The target is a DUF6894 domain-containing protein from Rhodopseudomonas.

Target sequence: MSVYRFRIFHDEDTDSLGQEIDLPDERAAWREACFLCRDLSRDIFTDAKPEWKLEVTDESGKPLFRFRFLAEVL

Starting nanobody, numbered sequentially rather than by an antibody scheme: QVQLQESGGGLVQAGGSLRLSCAASGSITSDDRMGWYRQAPGKQREFVAISVRLLLLVAGSVKGRFTISRDNAKNTVYLQMNSLEPEDTAVYYCNVLKGGVHYWGQGTQVTVSA

Backbone model:
Amino acid sequence: MSVYRFRIFHDEDTDSLGQEIDLPDERAAWREACFLCRDLSRDIFTDAKPEWKLEVTDESGKPLFRFRFLAEVL
Amino acid sequence: QVQLQESGGGLVQAGGSLRLSCAASGSITSDDRMGWYRQAPGKQREFVAISVRLLLLVAGSVKGRFTISRDNAKNTVYLQMNSLEPEDTAVYYCNVLKGGVHYWGQGTQVTVSA
């Protein structure tokens, strides 16, 4: 079990609060991030020009994963 | 079948605090999203806070003032609202997203006076 920090950033201004989550390993952290991205993409941040990202760091603050999302109405 | 009951709304002065509760009936797991949305008069309903799995996410407009918590054993989600502002005046709705389906409570009015 290791601690991973999940942070969500929406728009240029404010990220969500970073959250520490205890997971078995980096592979579990990756799967969790994928689940969250799929869940949030359903109806969160669905403005006309949504942009948001999910970052995962390890306990020491080392960046591990970054997911970026952008949708545009043309 | 999920039924939701909100409580804890009311009238409060600016700078005050309120705590909303929402109890869900039916089978809810940590994989099911629970959360809070709000709708002010003349505005679209907007996300306020959600809980899914181990994630707690709060909208940027209320970051640092609002806190979401969840008790999976009671199928209950809470919204602690501190440092309330008149702009927070809205009907607050509890929401569950289960199996791709949204379930909504009836809403509870929160009114913040200057």

All structures and binding outcomes here are computed predictions, and none has been tested by experiment.

It is the L55Q+L57T variant whose binding is assessed here, and that binding is predicted to be weaker than that of the starting sequence. In the binder's CDR2, L55 rests against target I8 and L36, and L57 against target I8, S16 and L40. Q55 trades I8 for F6, while T57 keeps only I8. Polar side chains probably suit this hydrophobic patch less well. The starting sequence remains the parent.

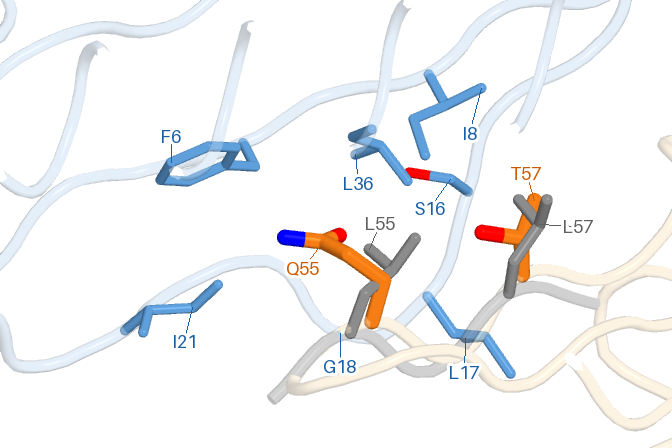
L55Q+L57T near target F6, I8 and L36, with old side chains gray, new ones orange and target residues blue. Throughout, dashed lines are the polar contacts of just the one model drawn; the discussion ignores those that don't recur across predictions.

Adding L55G+V58T+L97H to the binder should make binding much weaker. The complex cannot be modelled reliably. In the parent, V58 in CDR2 has no consistent contact and L97 in CDR3 only grazes target D39 and R42. Stripping away the side chain that meets target I8 and L36 makes L55G a plausible cause, but it is not tested alone.

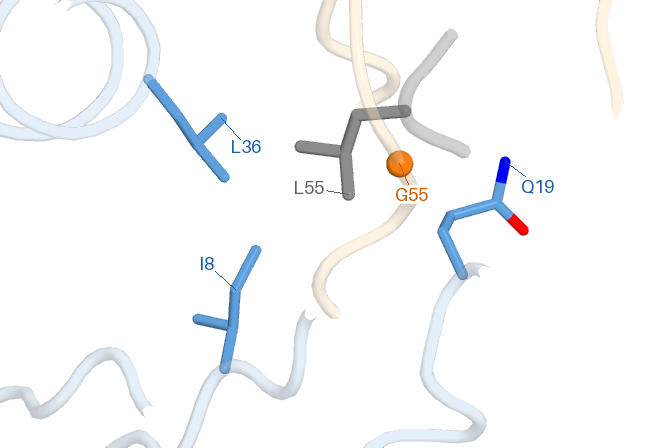
L55G with target I8, Q19 and L36.

The predicted binding outcome for R53V+L54I+V58T, with the parent sequence as the point of comparison, is a large loss. No dependable pose emerges. The parent's R53, in CDR2, forms a salt bridge with E32 and leans on F35 in the target's helix, while its L54 touches target I21 and makes a backbone hydrogen bond to Q19. Valine cannot supply the salt bridge, though the other replacements may also contribute.

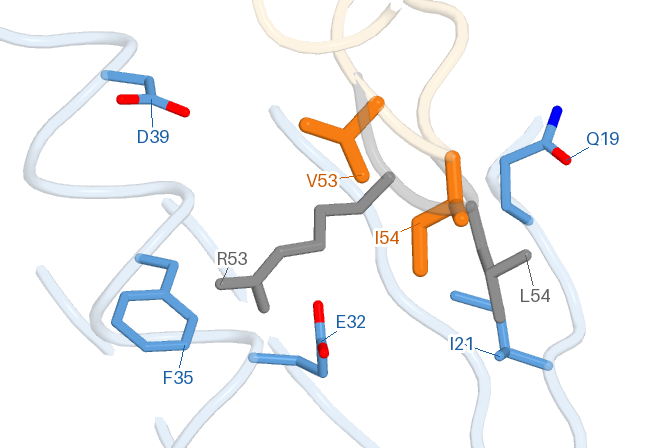
R53V and L54I with target Q19, I21, E32 and F35.

For the V52S variant, binding is predicted to be stronger than that of the parent sequence. V52 in CDR2 sits against target F35 and D39, whereas S52 just brushes target E32 and L36. The pose shifts: binder F47 and I50 reach target L17, and binder R33 gives up its salt bridge with target D39. Serine makes little contact itself, so its smaller size may let the loop settle differently. V52S is carried forward.

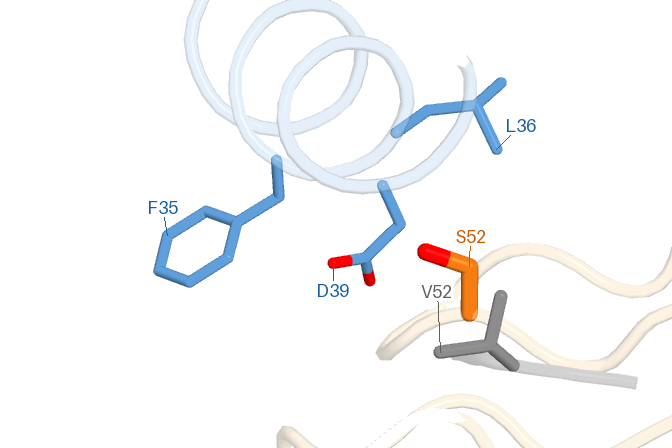
V52S with target F35, L36 and D39.

Adding G100D to the binder should make binding weaker. G100 in CDR3 hydrogen-bonds through its backbone to target R42, and D100 forms a salt bridge there instead. However, the pose moves, taking binder F47 and I50 off target L17, although F47 picks up target I44. The new charge pair apparently does not repay the rearrangement, and the parent stands.

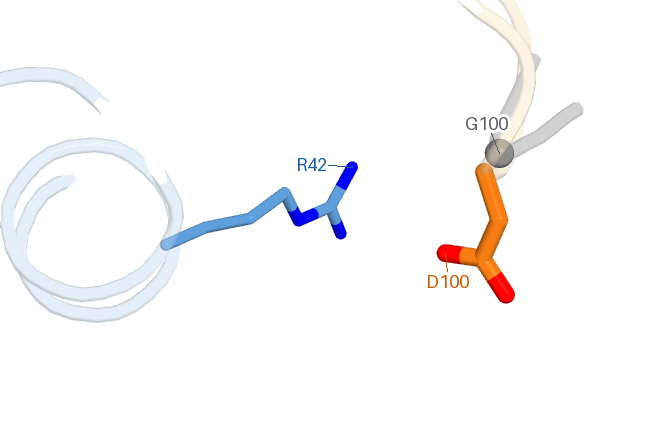
G100D beside target R42, with the old binder laid onto the new pose.

The computed binding outcome for L55V+L57Y+V58S, relative to the parent sequence, is a large loss. The binder's placement becomes uncertain. In the parent, L55 contacts target F6, I21, E32 and L36, L57 contacts target F6, I8, L17, G18 and L36, and V58 pairs backbone to backbone with target G18. Valine may be too short, or tyrosine's hydroxyl awkward to bury, but the effects cannot be separated.

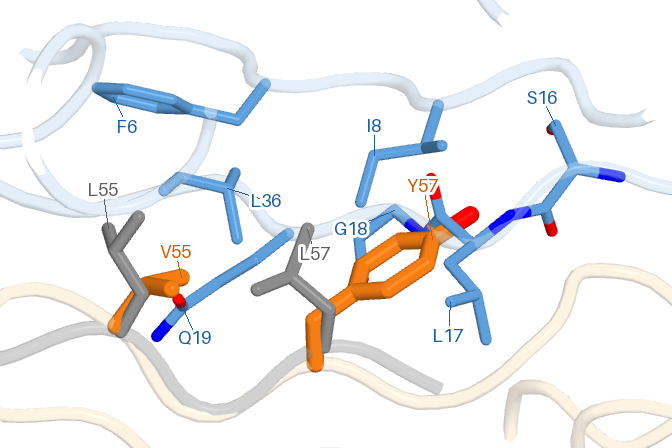
L55V and L57Y near target F6, I8, L17 and L36, with the variant laid onto the earlier design's pose.

The L57F+G100D variant is predicted to bind more strongly than the parent sequence. In a shifted pose, binder F57 keeps leucine's contact with target I8 and exchanges the others for L40, I44 and F45. Binder D100 only skims target R42, to which glycine was hydrogen-bonded. Since G100D alone is unfavorable in the same parent, the gain points to phenylalanine, whose ring probably fills this hydrophobic cluster well. Both replacements are carried forward.

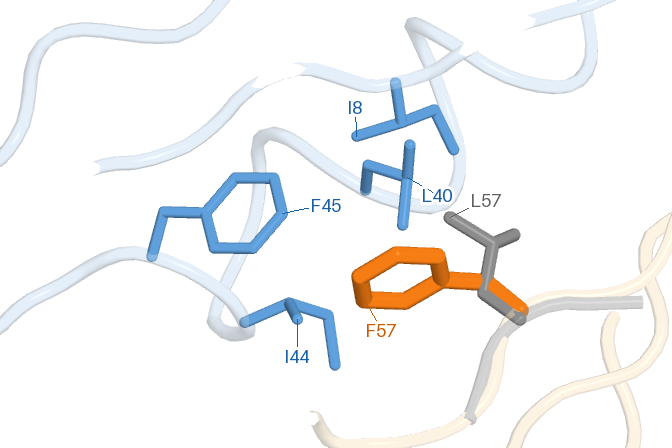
L57F among target I8, L40, I44 and F45, with the old binder laid onto the new pose.

Adding R33M+L55K to the binder should make binding much weaker. No trustworthy complex results. The parent's R33, in CDR1, hydrogen-bonds to the backbone of target D39 and forms a salt bridge with D43, and methionine can replace neither interaction. K55 brings a charge to where leucine meets target F6, I21 and L36. Either change could be responsible.

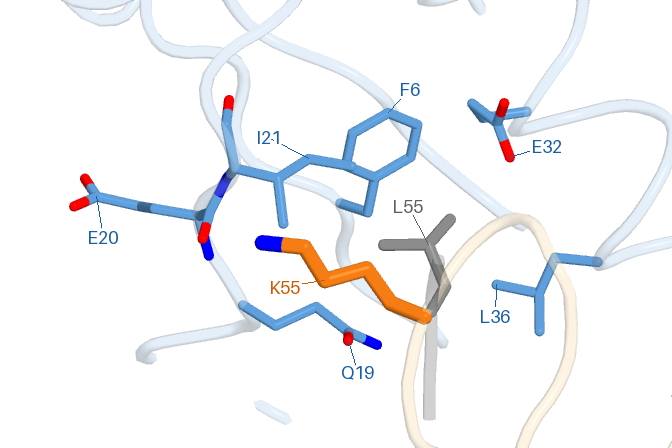
L55K near target F6, I21, E32 and L36, with the variant laid onto the earlier design's pose.

The predicted binding outcome for R33D, measured against the parent sequence, is a large loss. The binder finds no reliable position. Aspartate removes arginine's hydrogen-bond donors and puts a negative charge near target D39 and D43, so repulsion probably compounds the lost contacts.

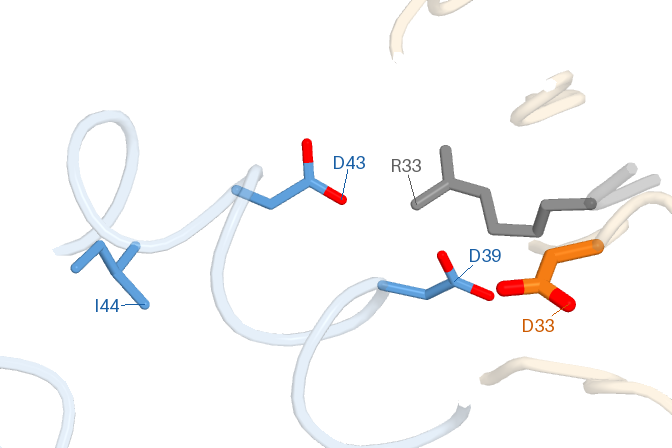
R33D with target D39, D43 and I44.

It is the R53K variant that is assessed next, and its predicted binding is far weaker than that of the parent sequence. Its pose is unresolved. Lysine keeps the charge that pairs with target E32, so charge alone seems insufficient. Arginine's longer reach and flat guanidinium group may be what lets it engage target E32 and F35 together.

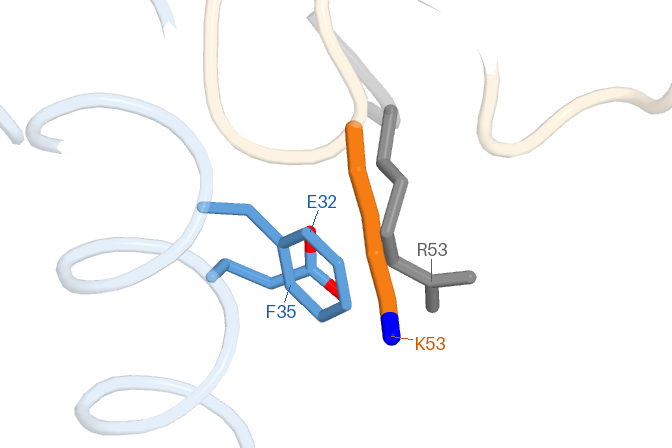
R53K beside target E32 and F35, with the variant laid onto the earlier design's pose.

Adding T29S+V58Y+H102S to the binder should make binding tighter. Binder positions 29 in CDR1 and 58 in CDR2 have no consistent contact before or after. In CDR3, H102 grazes target D43, and S102 grazes both R42 and D43. Elsewhere, binder R33 exchanges its salt bridge with target D43 for a hydrogen bond to the R42 backbone, and framework Y37 switches its hydrogen bond to the backbone of target D43. The benefit may be indirect, and no single replacement can be credited. All three join the parent sequence.

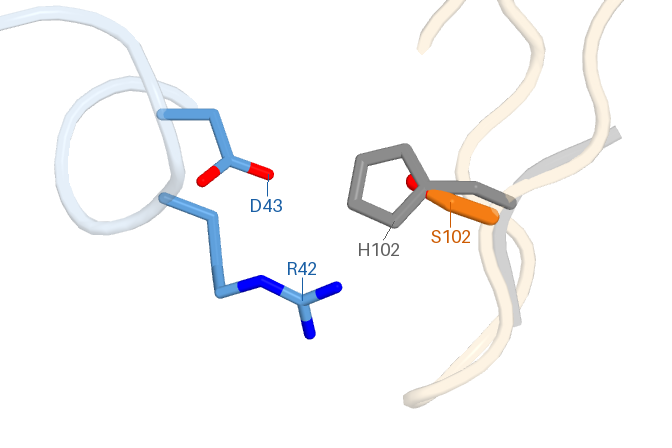
H102S with target R42 and D43.

The modelled binding outcome for D31H, compared with the parent sequence, is a large loss. D31 in CDR1 lies against target F35 and makes a backbone hydrogen bond to R38, whereas H31 holds no lasting contact. Binder R33 and Y37 also lose their bonds to the backbone of target R42 and D43, though R33 regains its salt bridge. The bulkier ring may unseat this part of CDR1.

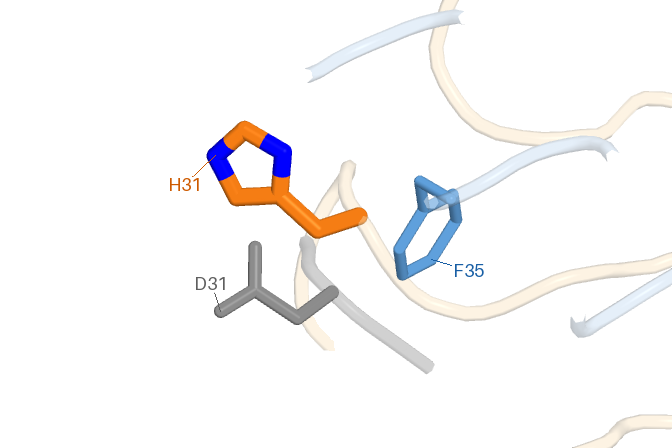
D31H beside target F35.

For the L97D variant, predicted binding is far weaker than that of the parent sequence. The model cannot place the binder with confidence. L97 in CDR3 rests against target R42, and an acid might seem a natural partner for that arginine. The result suggests that nonpolar contact matters more here, and target D39 and D43 may also repel the added charge.

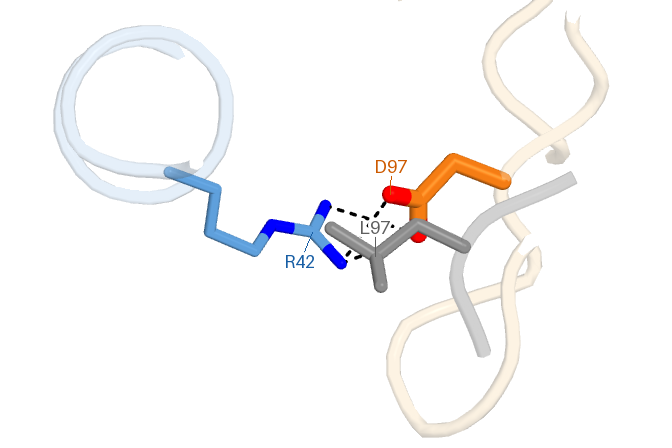
L97D beside target R42.

Adding R53V+L97E to the binder should make binding much weaker. No credible pose is found. V53 cannot maintain arginine's salt bridge with target E32, and E97 puts an acid where leucine meets target R42. Both positions have already proved sensitive to single replacements, so either could account for the loss.

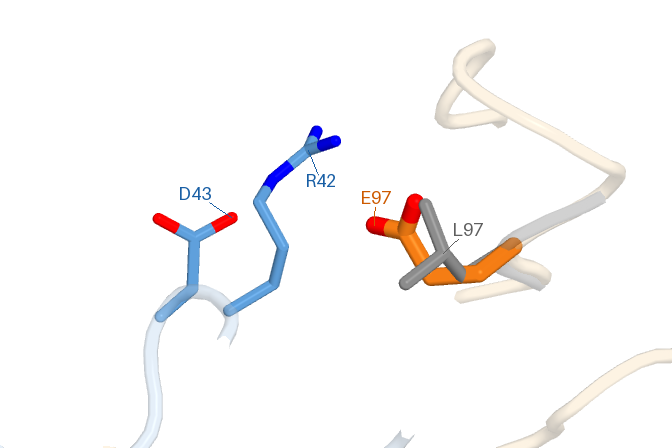
L97E near target R42 and D43, with the variant laid onto the earlier design's pose.

The predicted binding outcome for L54Y, with the parent sequence as the reference, is a large loss. The binding mode is left undefined. Binder L54 touches I21 on a target strand and E32 on the helix, and tyrosine's long, rigid ring may not fit between them.

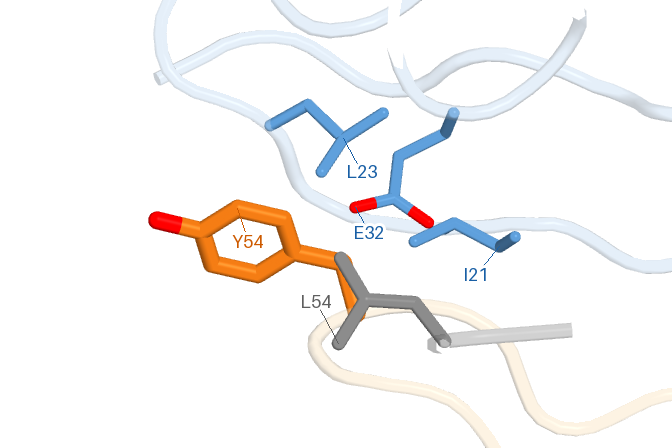
L54Y with target I21, L23 and E32.

It is the R33L+F57T variant whose binding is assessed here, and that binding is expected to be far weaker than the parent's. The complex has no reliable geometry. Leucine cannot reproduce the hydrogen bonds from binder R33 to the backbone of target D39 and R42. Threonine is probably too small to span target I8, L40, I44 and F45 as binder F57 does. Their separate contributions are unknown.

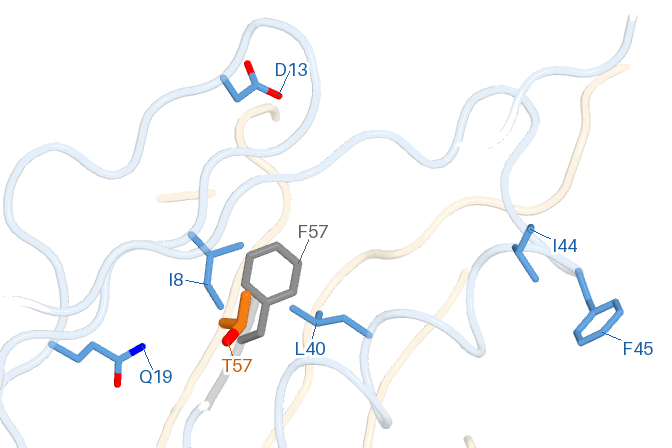
F57T with target I8, L40, I44 and F45.

The best design overall carries T29S+V52S+L57F+V58Y+G100D+H102S. It is predicted to bind far better than the starting nanobody, with a confidently modelled interface.

Final sequence: QVQLQESGGGLVQAGGSLRLSCAASGSISSDDRMGWYRQAPGKQREFVAISSRLLLFYAGSVKGRFTISRDNAKNTVYLQMNSLEPEDTAVYYCNVLKGDVSYWGQGTQVTVSA

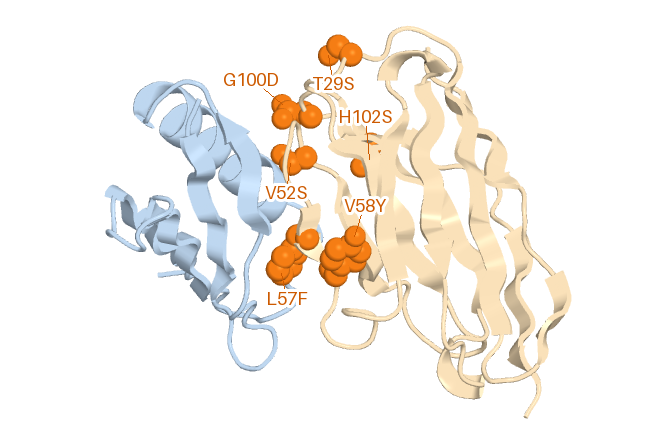
The whole final complex, with the target pale blue, the binder pale orange and side chains that differ from the start as orange spheres.

Against this target, the predictions favor a CDR2 that covers the hydrophobic surface shared by the strands and helix. That means leucine at binder position 54 against target I21, leucine at 55 against target F6, I21 and L36, and phenylalanine at 57 against target I8, L40, I44 and F45. Framework F47 and CDR2 I50 add contact with target I44. At binder position 52, serine is preferred to valine and ends up hydrogen-bonded to target D39.

Around that core, the predictions favor arginine at binder position 53 for target E32 and F35, and arginine at 33 for the backbone of target D39 and R42. They also favor keeping binder D31 by target F35 and R38, and binder L97 against target R42. Framework Y37 and K63 bond to target D43 and D15 respectively, although neither is varied.

The modelled results argue against acids at binder positions 33 and 97, histidine at 31, lysine at 53 and tyrosine at 54. Small or polar side chains at 55 and 57 also look unfavorable, though they appear only in combined replacements. An extra salt bridge is no guarantee of improvement, since both G100D alone and D31H gain one while predicted binding weakens.